# An antibody Fv against an Fe-S oxidoreductase

A loop lysine, just beyond a proline–glycine pair, is the landmark of this site on the target, an Fe-S oxidoreductase from *Thermodesulfatator*. The starting heavy chain meets that loop and a nearby strand, while the light chain reaches toward two helices.

Target sequence, possibly a single domain: MQAIWQGLEEIFNDIEVAFLETKKRYPKEVRCKPGCVDCCYALFDLSLAEAALLYRDFSRKPRGVRREIMRRVEKYEKEWLRKKPTVLNPFVISAIKIRCPLLNDKKRCELYEARPATCRLYGIPVLIAGETFVCGYSGFEPGKSYPTVYFDKVLERLAALSDKIAPDGSKVRVPLPAALRGRFPGVQFLA

Starting Fv: VH: QVQLVQSGAEVKKPGASVKVSCKASGYTFTDYNIHWVRQAPGQGLEWMGETDPKNGETTYNEKFKGKATMTRDTSTSTAYMELSSLRSEDTAVYYCTIIDRYRQAFAYWGQGTLVTVSS VL: DIVMTQTPLSLSVTPGQPASISCRSSQSLSGPLEAIPLEWYLQKPGQSPKLLIYKASFRLSGVPDRFSGSGSGTGFTLKISRVEAEDVGVYYCFQSLELPWTFGGGTKLEIK

The predicted pose of the binder on its target:
């Protein structure tokens, strides 16, 4: 598992470099700041490697913090059941907004250092399956060309790490509630 | 349907000016910068600059500063490029083009406008 | 300015045979995770340029799958697996990493 944590750190450091270079070149367009929580209402699933790291850090939090997070997980799960569409497709799912269980009342992430890749890239342009996307609150304009992170390459590296955790780990996507509950397909608990 | 329709060919004498138009349709004009690309006869493509149609701000390739003036009229969804003090080396086809938001590449081009400068 | 150098300057190909066009940039176009702001355009005789490949390797919808792009750093390649008569024209690479944006000098493709 130490090799997995090191591999994640390398990926996250590369993401940080890309984010900071974009912010340096386009400081007015990158609008991420304290109190901006738009990414904390977007639905994401996780690679197995990201889920493992998230659960590791969750398990190290004080008992009171863990209980508070789990109350928000239950609320998240209820919101999902209420908002879940009959037909699941990417466009319908992308419009669903549910508060992240890790977002506390002070508008801070309880597991900030274990944030998955999506949270780290939020607010700059990313390329997903040949199409560029960016947070709607950013200053990036649709008709301009900007530095863009190759999100598929990030996903490939996360998938490779996930294969080191379990057979076919690269094929596993973990919902956030499952990650925080420690429910990993084919993986021993590693807190 | 995204379309960029340019004004017709022009023949000018040295020292004159010319104003090429590029009328846009099929998209929100103010959302997309208009780019201009030059191609001299028998030669390659050169990026000349771009205009932000929201506010009229323009970024020029340094090579064309003082030669080209790029403007737009949001009420008619039309971009313009004016070339001043024409010389024979300004003879070229001039294209307008815009970037597709998802590919961040020039997916839509005008048909080109030939400007001929001859004495 | 980033200089984009294409080779060869011209290429004559028997129909059905493969073709390969190279583009070299004077500096690296990407970091480890950045999408490569490198495109390939085809200008057929008498026509406006048309986008074929963007971000070095993504084919625009409607472009035949015999076209493929590859490369990283400073070296990029456009391949046509089986050249057809409609592929005749001049191919340009293009970078949008740094101003001024620059095209390669072009590669003329002809049929033998």
């Amino acid at each position: 598992m130490q090799a997995i944590w090191q591999g994640l750190e390398e990926i996250f450091n590369d993401i940080e470099v890309a984010f900071l270079e974009t912010k340096k070149r386009y400081p007015k367009e990158v609008r991420c700041k304290p109190g901006c929580v738009d990414c904390c209402y977007a639905l994401f699933d996780l690679s197995l490697a990201e889920a493992a790291l998230l659960y590791r850090d969750f398990s190290r939090k004080p008992r009171g913090v863990r209980r508070e997070i789990m109350r928000r997980v239950e609320k998240y799960e209820k919101e999902w059941l209420r908002k879940k569409p009959t037909v699941l497709n990417p466009f319908v799912i992308s419009a669903i907004k549910i508060r992240c269980p890790l977002l506390n009342d002070k508008k801070r992430c309880e597991l900030y250092e274990a944030r998955p890749a999506t949270c780290r890239l939020y607010g700059i342009p990313v390329l997903i399956a040949g199409e560029t996307f960016v947070c709607g609150y950013s200053g990036f304009e649709p008709g301009k060309s900007y530095p863009t992170v190759y999100f598929d390459k990030v996903l490939e590296r996360l998938a490779a790490l996930s294969d080191k955790i379990a057979p076919d780990g690269s094929k596993v996507r973990v919902p956030l509630p499952a990650a925080l509950r420690g429910r990993f397909p084919g993986v021993q608990f590693l807190a | 349907q995204v379309q960029l329709v340019q004004s017709g060919a022009e023949v000018k004498k040295p020292g004159a000016s010319v104003k090429v138009s590029c009328k846009a349709s099929g998209y929100t004009f103010t959302d997309y910068n208009i780019h201009w690309v030059r191609q001299a006869p028998g030669q390659g493509l050169e990026w000349m600059g771009e205009t932000d149609p929201k506010n009229g701000e323009t970024t020029y390739n340094e090579k064309f500063k003082g030669k080209a003036t790029m403007t737009r009229d949001t009420s008619t969804s039309t971009a313009y490029m004016e070339l001043s003090s024409l010389r024979s080396e300004d003879t070229a086809v001039y294209y307008c083009t815009i970037i597709d938001r998802y590919r961040q590449a020039f997916a839509y081009w005008g048909q080109g406008t030939l400007v001929t400068v001859s004495s | 300015d980033i200089v984009m150098t294409q080779t060869p300057l011209s290429l004559s190909v028997t129909p059905g045979q493969p073709a390969s066009i190279s583009c070299r940039s004077s500096q690296s176009l990407s970091g480890p995770l950045e999408a490569i702001p490198l495109e390939w355009y085809l200008q057929k005789p008498g026509q406006s340029p048309k986008l074929l490949i963007y971000k070095a390797s993504f084919r625009l919808s409607g472009v035949p799958d015999r076209f493929s792009g590859s490369g990283s750093g400073t070296g990029f390649t456009l391949k046509i697996s089986r050249v057809e008569a409609e592929d005749v024209g001049v191919y340009y690479c293009f970078q949008s990493l740094e101003l001024p944006w620059t095209f390669g000098g072009g590669t003329k493709l002809e049929i033998k």

Binder residues carry H: or L: for the heavy or light chain, and target residues, such as that lysine, K144, have no prefix. Numbering is sequential along each chain. All structures and binding effects here are computed rather than measured, and may be mistaken.

## H:N33D + H:D52Y + H:I99Y

This variant scores far below the starting sequence. Originally, H:N33 touches K144, H:D52 forms a salt bridge with it, and H:I99 rests on S145. The variant cannot be placed reliably. Two bulky tyrosines may crowd the loop, but no single change can be blamed.

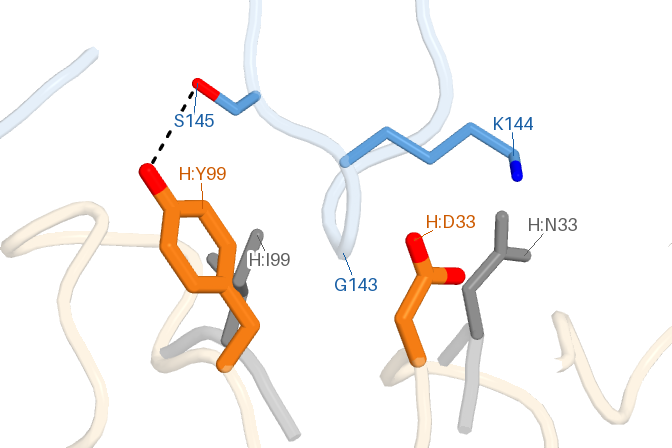
H:I99Y and H:N33D near G143, K144 and S145, with old side chains gray, new ones orange and target residues blue. The close-ups each come from a single predicted structure, whose polar contacts are dashed; some don't hold up in repeat predictions, and the text doesn't count them.

## H:I99L + L:P32V

The pair is expected to enhance affinity and becomes the parent sequence for further changes. In CDR-H3, leucine keeps the S145 contact and adds K144. In CDR-L1, proline only grazes K153, whereas valine lies against D14 and hydrogen-bonds to K153 through its backbone. Either the repositioned branch of leucine or the freer backbone of valine could improve the fit.

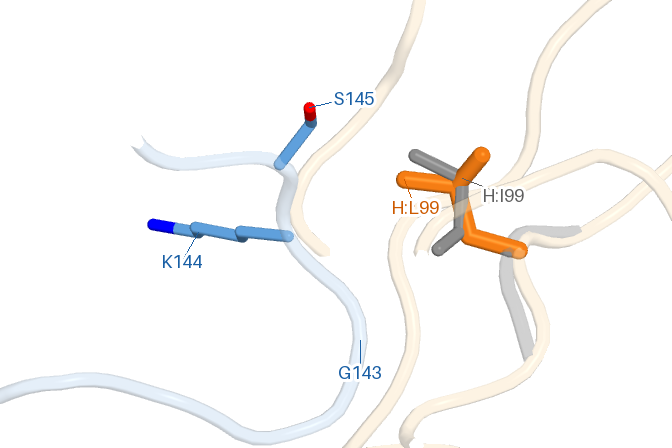
H:I99L beside target G143, K144 and S145.

## H:D52N + H:Y102R + L:E34F

This variant is a better predicted binder, and all three changes carry forward. L:E34 hardly engages the target, but phenylalanine fits against A18, E21, P147, T148 and V149, plausibly burying nonpolar surface between helix and loop. H:R102 retains the backbone hydrogen bonds to T132 and adds a salt bridge with E131. In CDR-H2, H:N52 gives up the K144 salt bridge but removes a negative charge near E141. Their individual contributions remain unresolved.

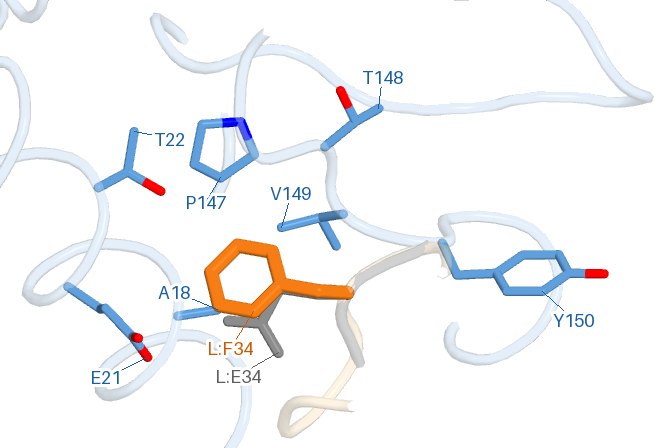
L:E34F among target A18, E21, P147, T148 and V149.

## H:N52E + H:R101Q + L:L33R

These changes are predicted to be very harmful, and no dependable pose emerges. In the parent sequence, L:L33 nestles against D14, I15 and V154, and H:R101 against P142. Arginine may suit the hydrophobic I15 and V154 poorly, while H:E52 could restore repulsion with E141.

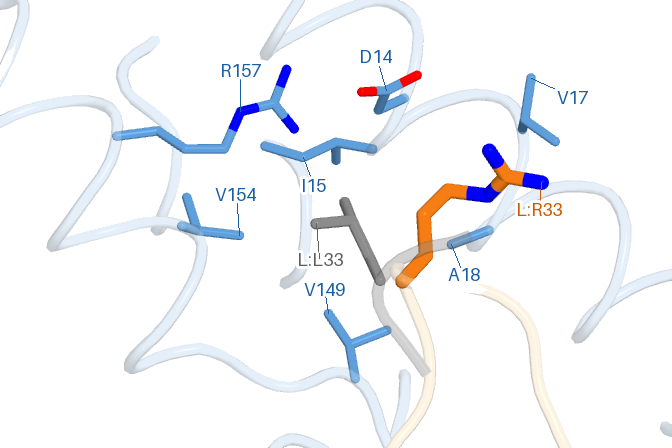
L:L33R near target D14, I15, V154 and R157.

## H:L99Y + H:R101K

The variant scores below the parent sequence. Both CDR-H3 positions keep their partners, G143 through S145 for tyrosine and P142 for lysine. In CDR-H1, however, H:D31 loses its P142 contact and G143 backbone hydrogen bond, and H:Y32 leaves G143. The cost may therefore lie in the neighboring binder loop.

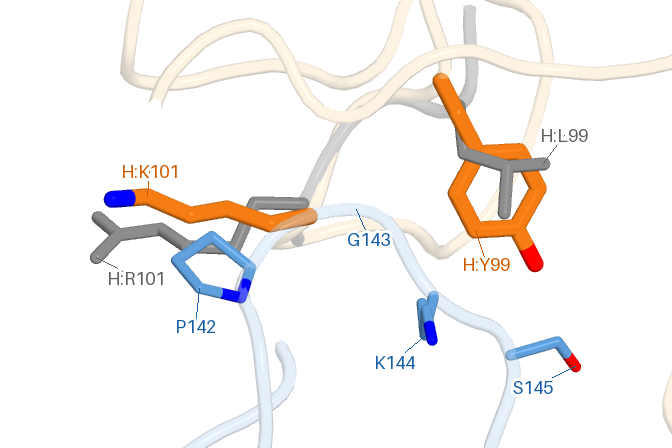
H:L99Y and H:R101K along target P142 through S145.

## H:N33Y + L:F34S + L:K55V

This combination is expected to reduce affinity. H:Y33 keeps K144 and gains a hydrogen bond to E141, L:V55 still touches L127, and L:A35 gains packing. Serine, though, cannot cover the surface held by L:F34, and H:D31 loses P142. Removing the aromatic ring plausibly outweighs the gains.

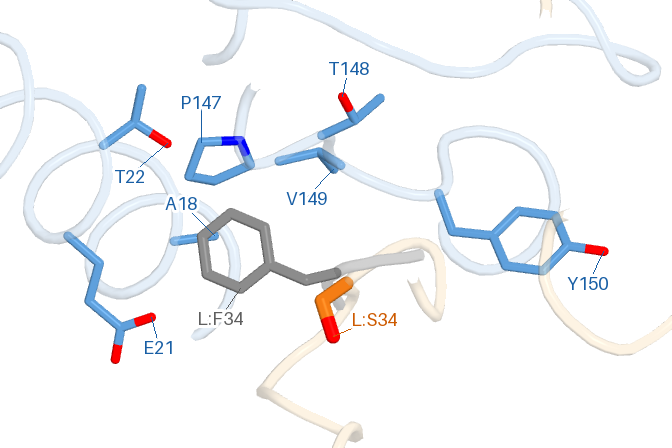
L:F34S facing target A18, E21 and P147 through Y150.

## H:R101Y + L:Y54K

The result is a much poorer predicted binder. H:Y101 still meets P142, and lysine at framework position L:54 preserves tyrosine's packing and hydrogen bond with G130. Elsewhere, H:D31 loses P142 and H:N33 loses K144. These modest differences do not fully explain so large a drop.

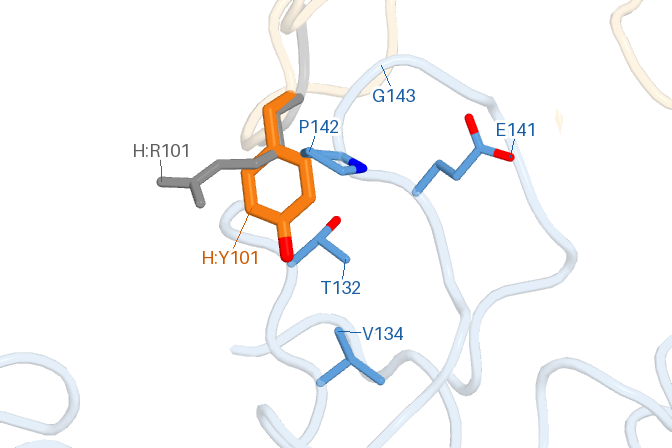
H:R101Y near target T132, E141, P142 and G143.

## H:D31Q + H:R103S + L:L33S

This set scores far below the parent sequence and yields no trustworthy complex. Beforehand, H:D31 holds P142 and G143, while H:R103 only brushes E131. Small, polar serine probably cannot replace L:L33 against I15 and V154, although the heavy-chain changes may contribute.

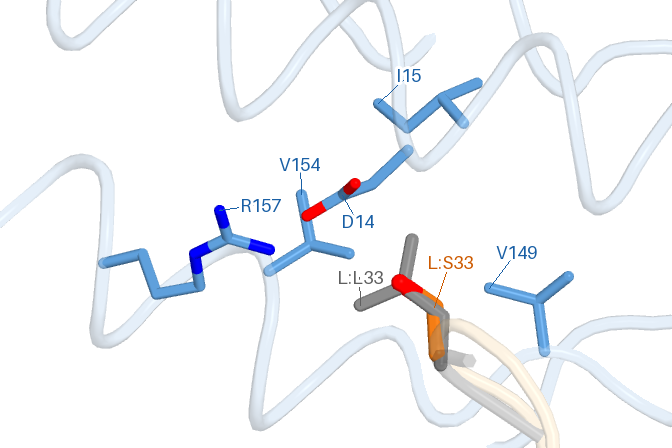
L:L33S beside target D14, I15 and V154.

## L:L60F + L:S96T + L:L99K

These changes are predicted to be helpful and join the parent sequence. Neither L:60 in CDR-L2 nor L:99 in CDR-L3 makes a persistent target contact before or after, and L:96 remains at the fringe of S145. The contacts do not explain the gain, though an indirect effect on loop shape is possible.

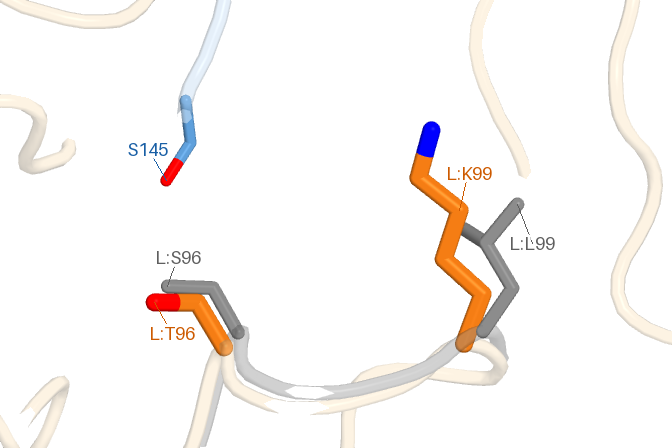
L:S96T and L:L99K with target S145.

## H:Y32S + H:N33K

This CDR-H1 pair is expected to reduce affinity. Serine largely gives up tyrosine's contact with G143, and lysine, still against K144, brings a potentially repulsive positive charge. H:D31 also loses its hold on P142 and G143. H:R102 gains a hydrogen bond to the T132 backbone, and H:Q104 trades T132 for the K144 backbone, apparently without compensating.

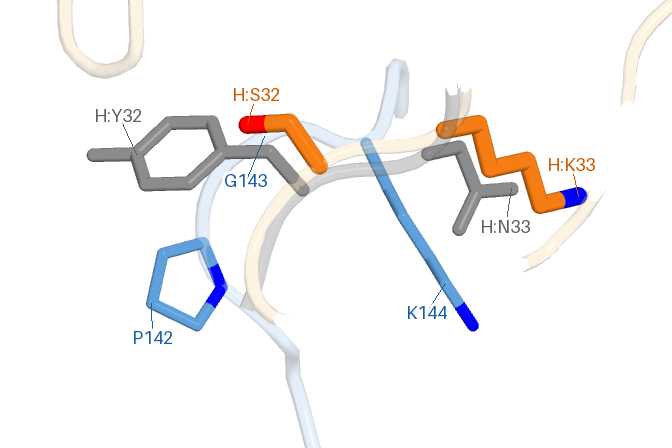
H:N33K and H:Y32S beside target P142, G143 and K144.

## H:N33Q + L:A35S + L:K55L

This variant is a poorer predicted binder. H:Q33 keeps the K144 contact, L:L55 keeps L127, and L:S35 adds a hydrogen bond to the T148 backbone. H:Q104 loses its bond to S145, which may matter, but the contacts offer little further explanation.

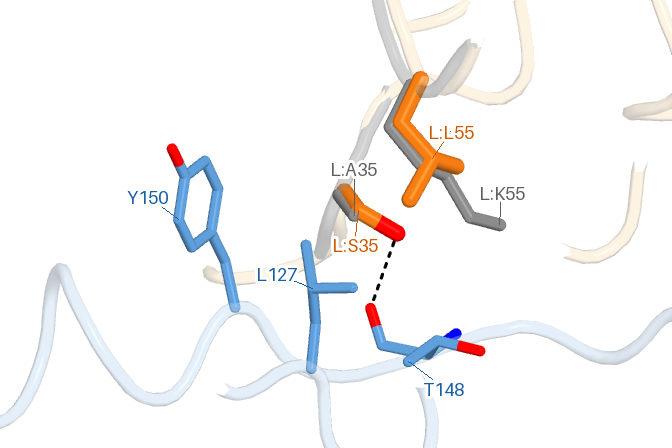
L:A35S and L:K55L near target L127, T148 and Y150.

## H:R102W + H:Q104W + L:L33Y

Together these are predicted to be very harmful, leaving the binding geometry uncertain. They remove the H:R102 charge that pairs with E131, the H:Q104 amide from a hydrogen-bond network with T132, S145, Y146 and T148, and the leucine beside I15. Large aromatic rings probably match neither the space nor the polar partners.

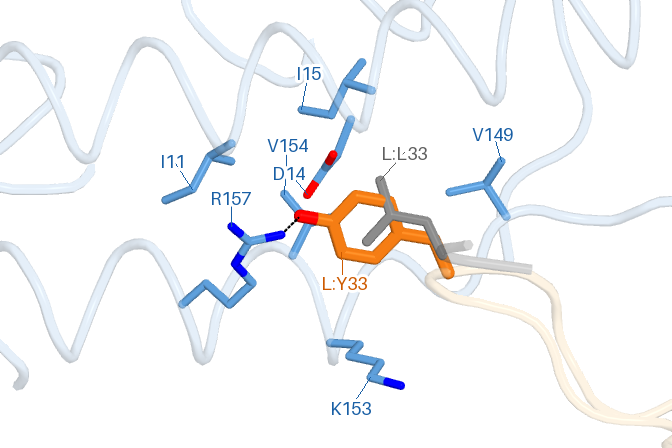
L:L33Y among target D14, I15, K153 and V154.

## H:N33K + H:R102K + L:A35Q

The variant scores far below the parent sequence and has no reliable placement. L:A35 normally pairs backbone to backbone with T148, an approach that may leave little room for glutamine. H:K33 could repel K144, and H:K102 keeps arginine's charge but perhaps not its geometry against E131.

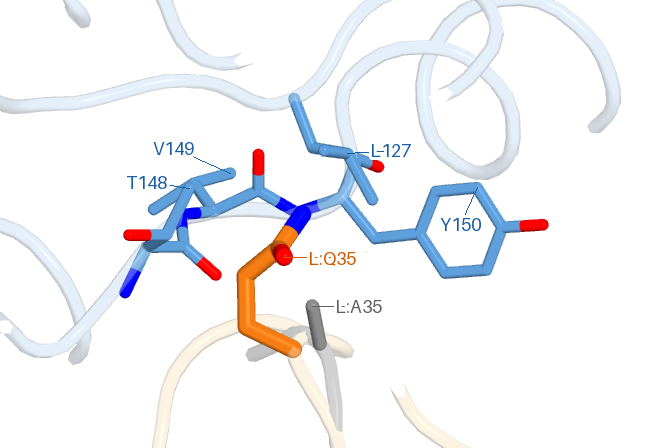
L:A35Q laid onto the parent sequence's pose, near target L127, T148 and Y150.

## H:N52V + H:R101L + L:F34N

These changes are expected to reduce affinity sharply. The binder shifts, none of the new residues holds a lasting target contact, and packing of H:D31 against P142 and H:R102 against E131 disappears. Since H:N52 was only marginally engaged, losing the broad L:F34 contact or H:R101 against P142 seems the likelier cause.

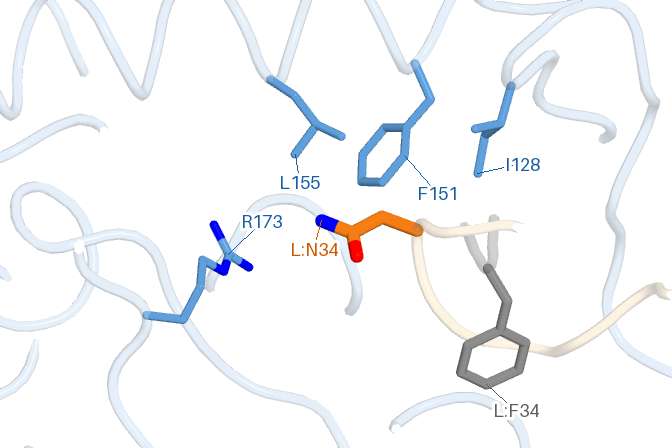
L:F34N with the earlier binder laid onto the new pose, near target I128, F151, L155 and R173.

## H:R101I + L:L33M

This pair makes a much poorer predicted binder, again with a shifted pose. Isoleucine still touches P142, but methionine meets I128 instead of D14, I15 and V154, and loses the backbone bond with Y150. H:Q104 also releases T132 and S145, and H:D31 leaves P142. Hydrophobicity alone may be insufficient at L:33.

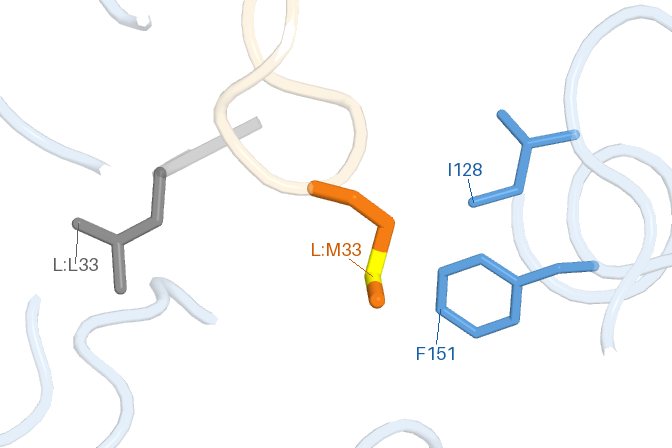
L:L33M with the earlier binder laid onto the new pose, near target I128 and F151.

## L:A35G + L:Y54W

The two changes are predicted to be very harmful, and no convincing pose results. Glycine may loosen the backbone that pairs with T148, while tryptophan adds bulk and lacks the tyrosine hydroxyl that bonds to G130.

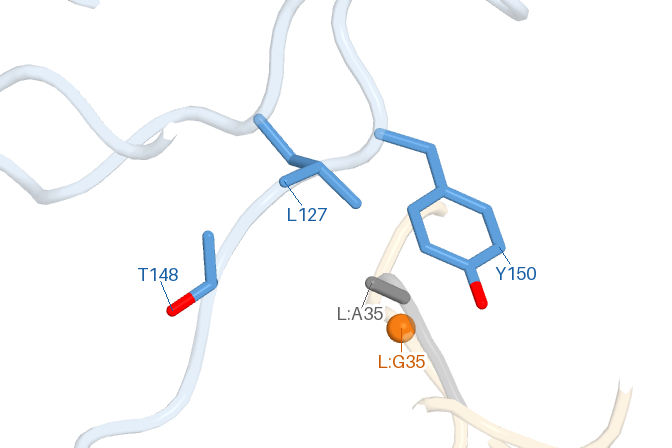
L:A35G beside target L127, T148 and Y150.

## The resulting design

The best design combines H:D52N + H:I99L + H:Y102R + L:P32V + L:E34F + L:L60F + L:S96T + L:L99K. It scores far above the start, and its interface is predicted with confidence.

Final Fv: VH: QVQLVQSGAEVKKPGASVKVSCKASGYTFTDYNIHWVRQAPGQGLEWMGETNPKNGETTYNEKFKGKATMTRDTSTSTAYMELSSLRSEDTAVYYCTILDRRRQAFAYWGQGTLVTVSS VL: DIVMTQTPLSLSVTPGQPASISCRSSQSLSGVLFAIPLEWYLQKPGQSPKLLIYKASFRFSGVPDRFSGSGSGTGFTLKISRVEAEDVGVYYCFQTLEKPWTFGGGTKLEIK

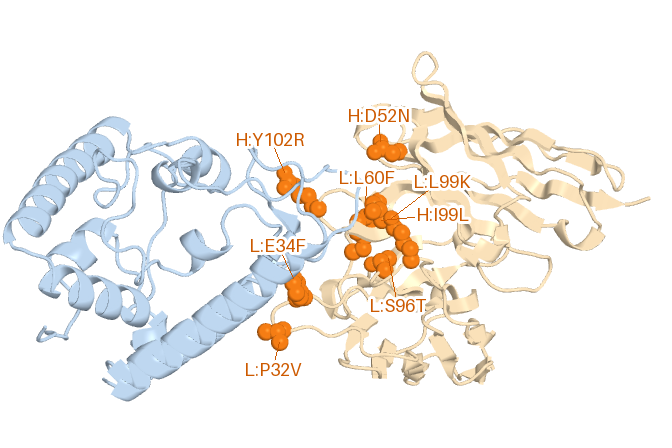
The final complex, with the target pale blue, the binder pale orange and side chains that differ from the start as orange spheres.

## What the target wants

On the light chain, the predictions favor a hydrophobic CDR-L1: valine at L:32 beside D14, leucine at L:33 against I15 and V154, phenylalanine at L:34 between A18 and P147, and compact alanine at L:35. Backbone hydrogen bonds tie this stretch to T148 and Y150, while L:Y54, L:K55 and L:F58 cover L127 and G130.

On the heavy chain, they favor arginines at H:102 and H:103 facing E131, glutamine at H:104 for its hydrogen bonds, and leucine at H:99 against K144 and S145. H:D31, H:Y32, H:N33 and H:R101 hold the stretch from P142 to K144.

Because every variant combines changes, these preferences are inferences. Still, all variants replacing H:N33, H:R101, L:L33, L:A35, L:Y54 or L:K55 score lower, even when the substitution is conservative. The predictions also argue against tyrosine at H:99, small polar residues at L:34 and added positive charge beside K144.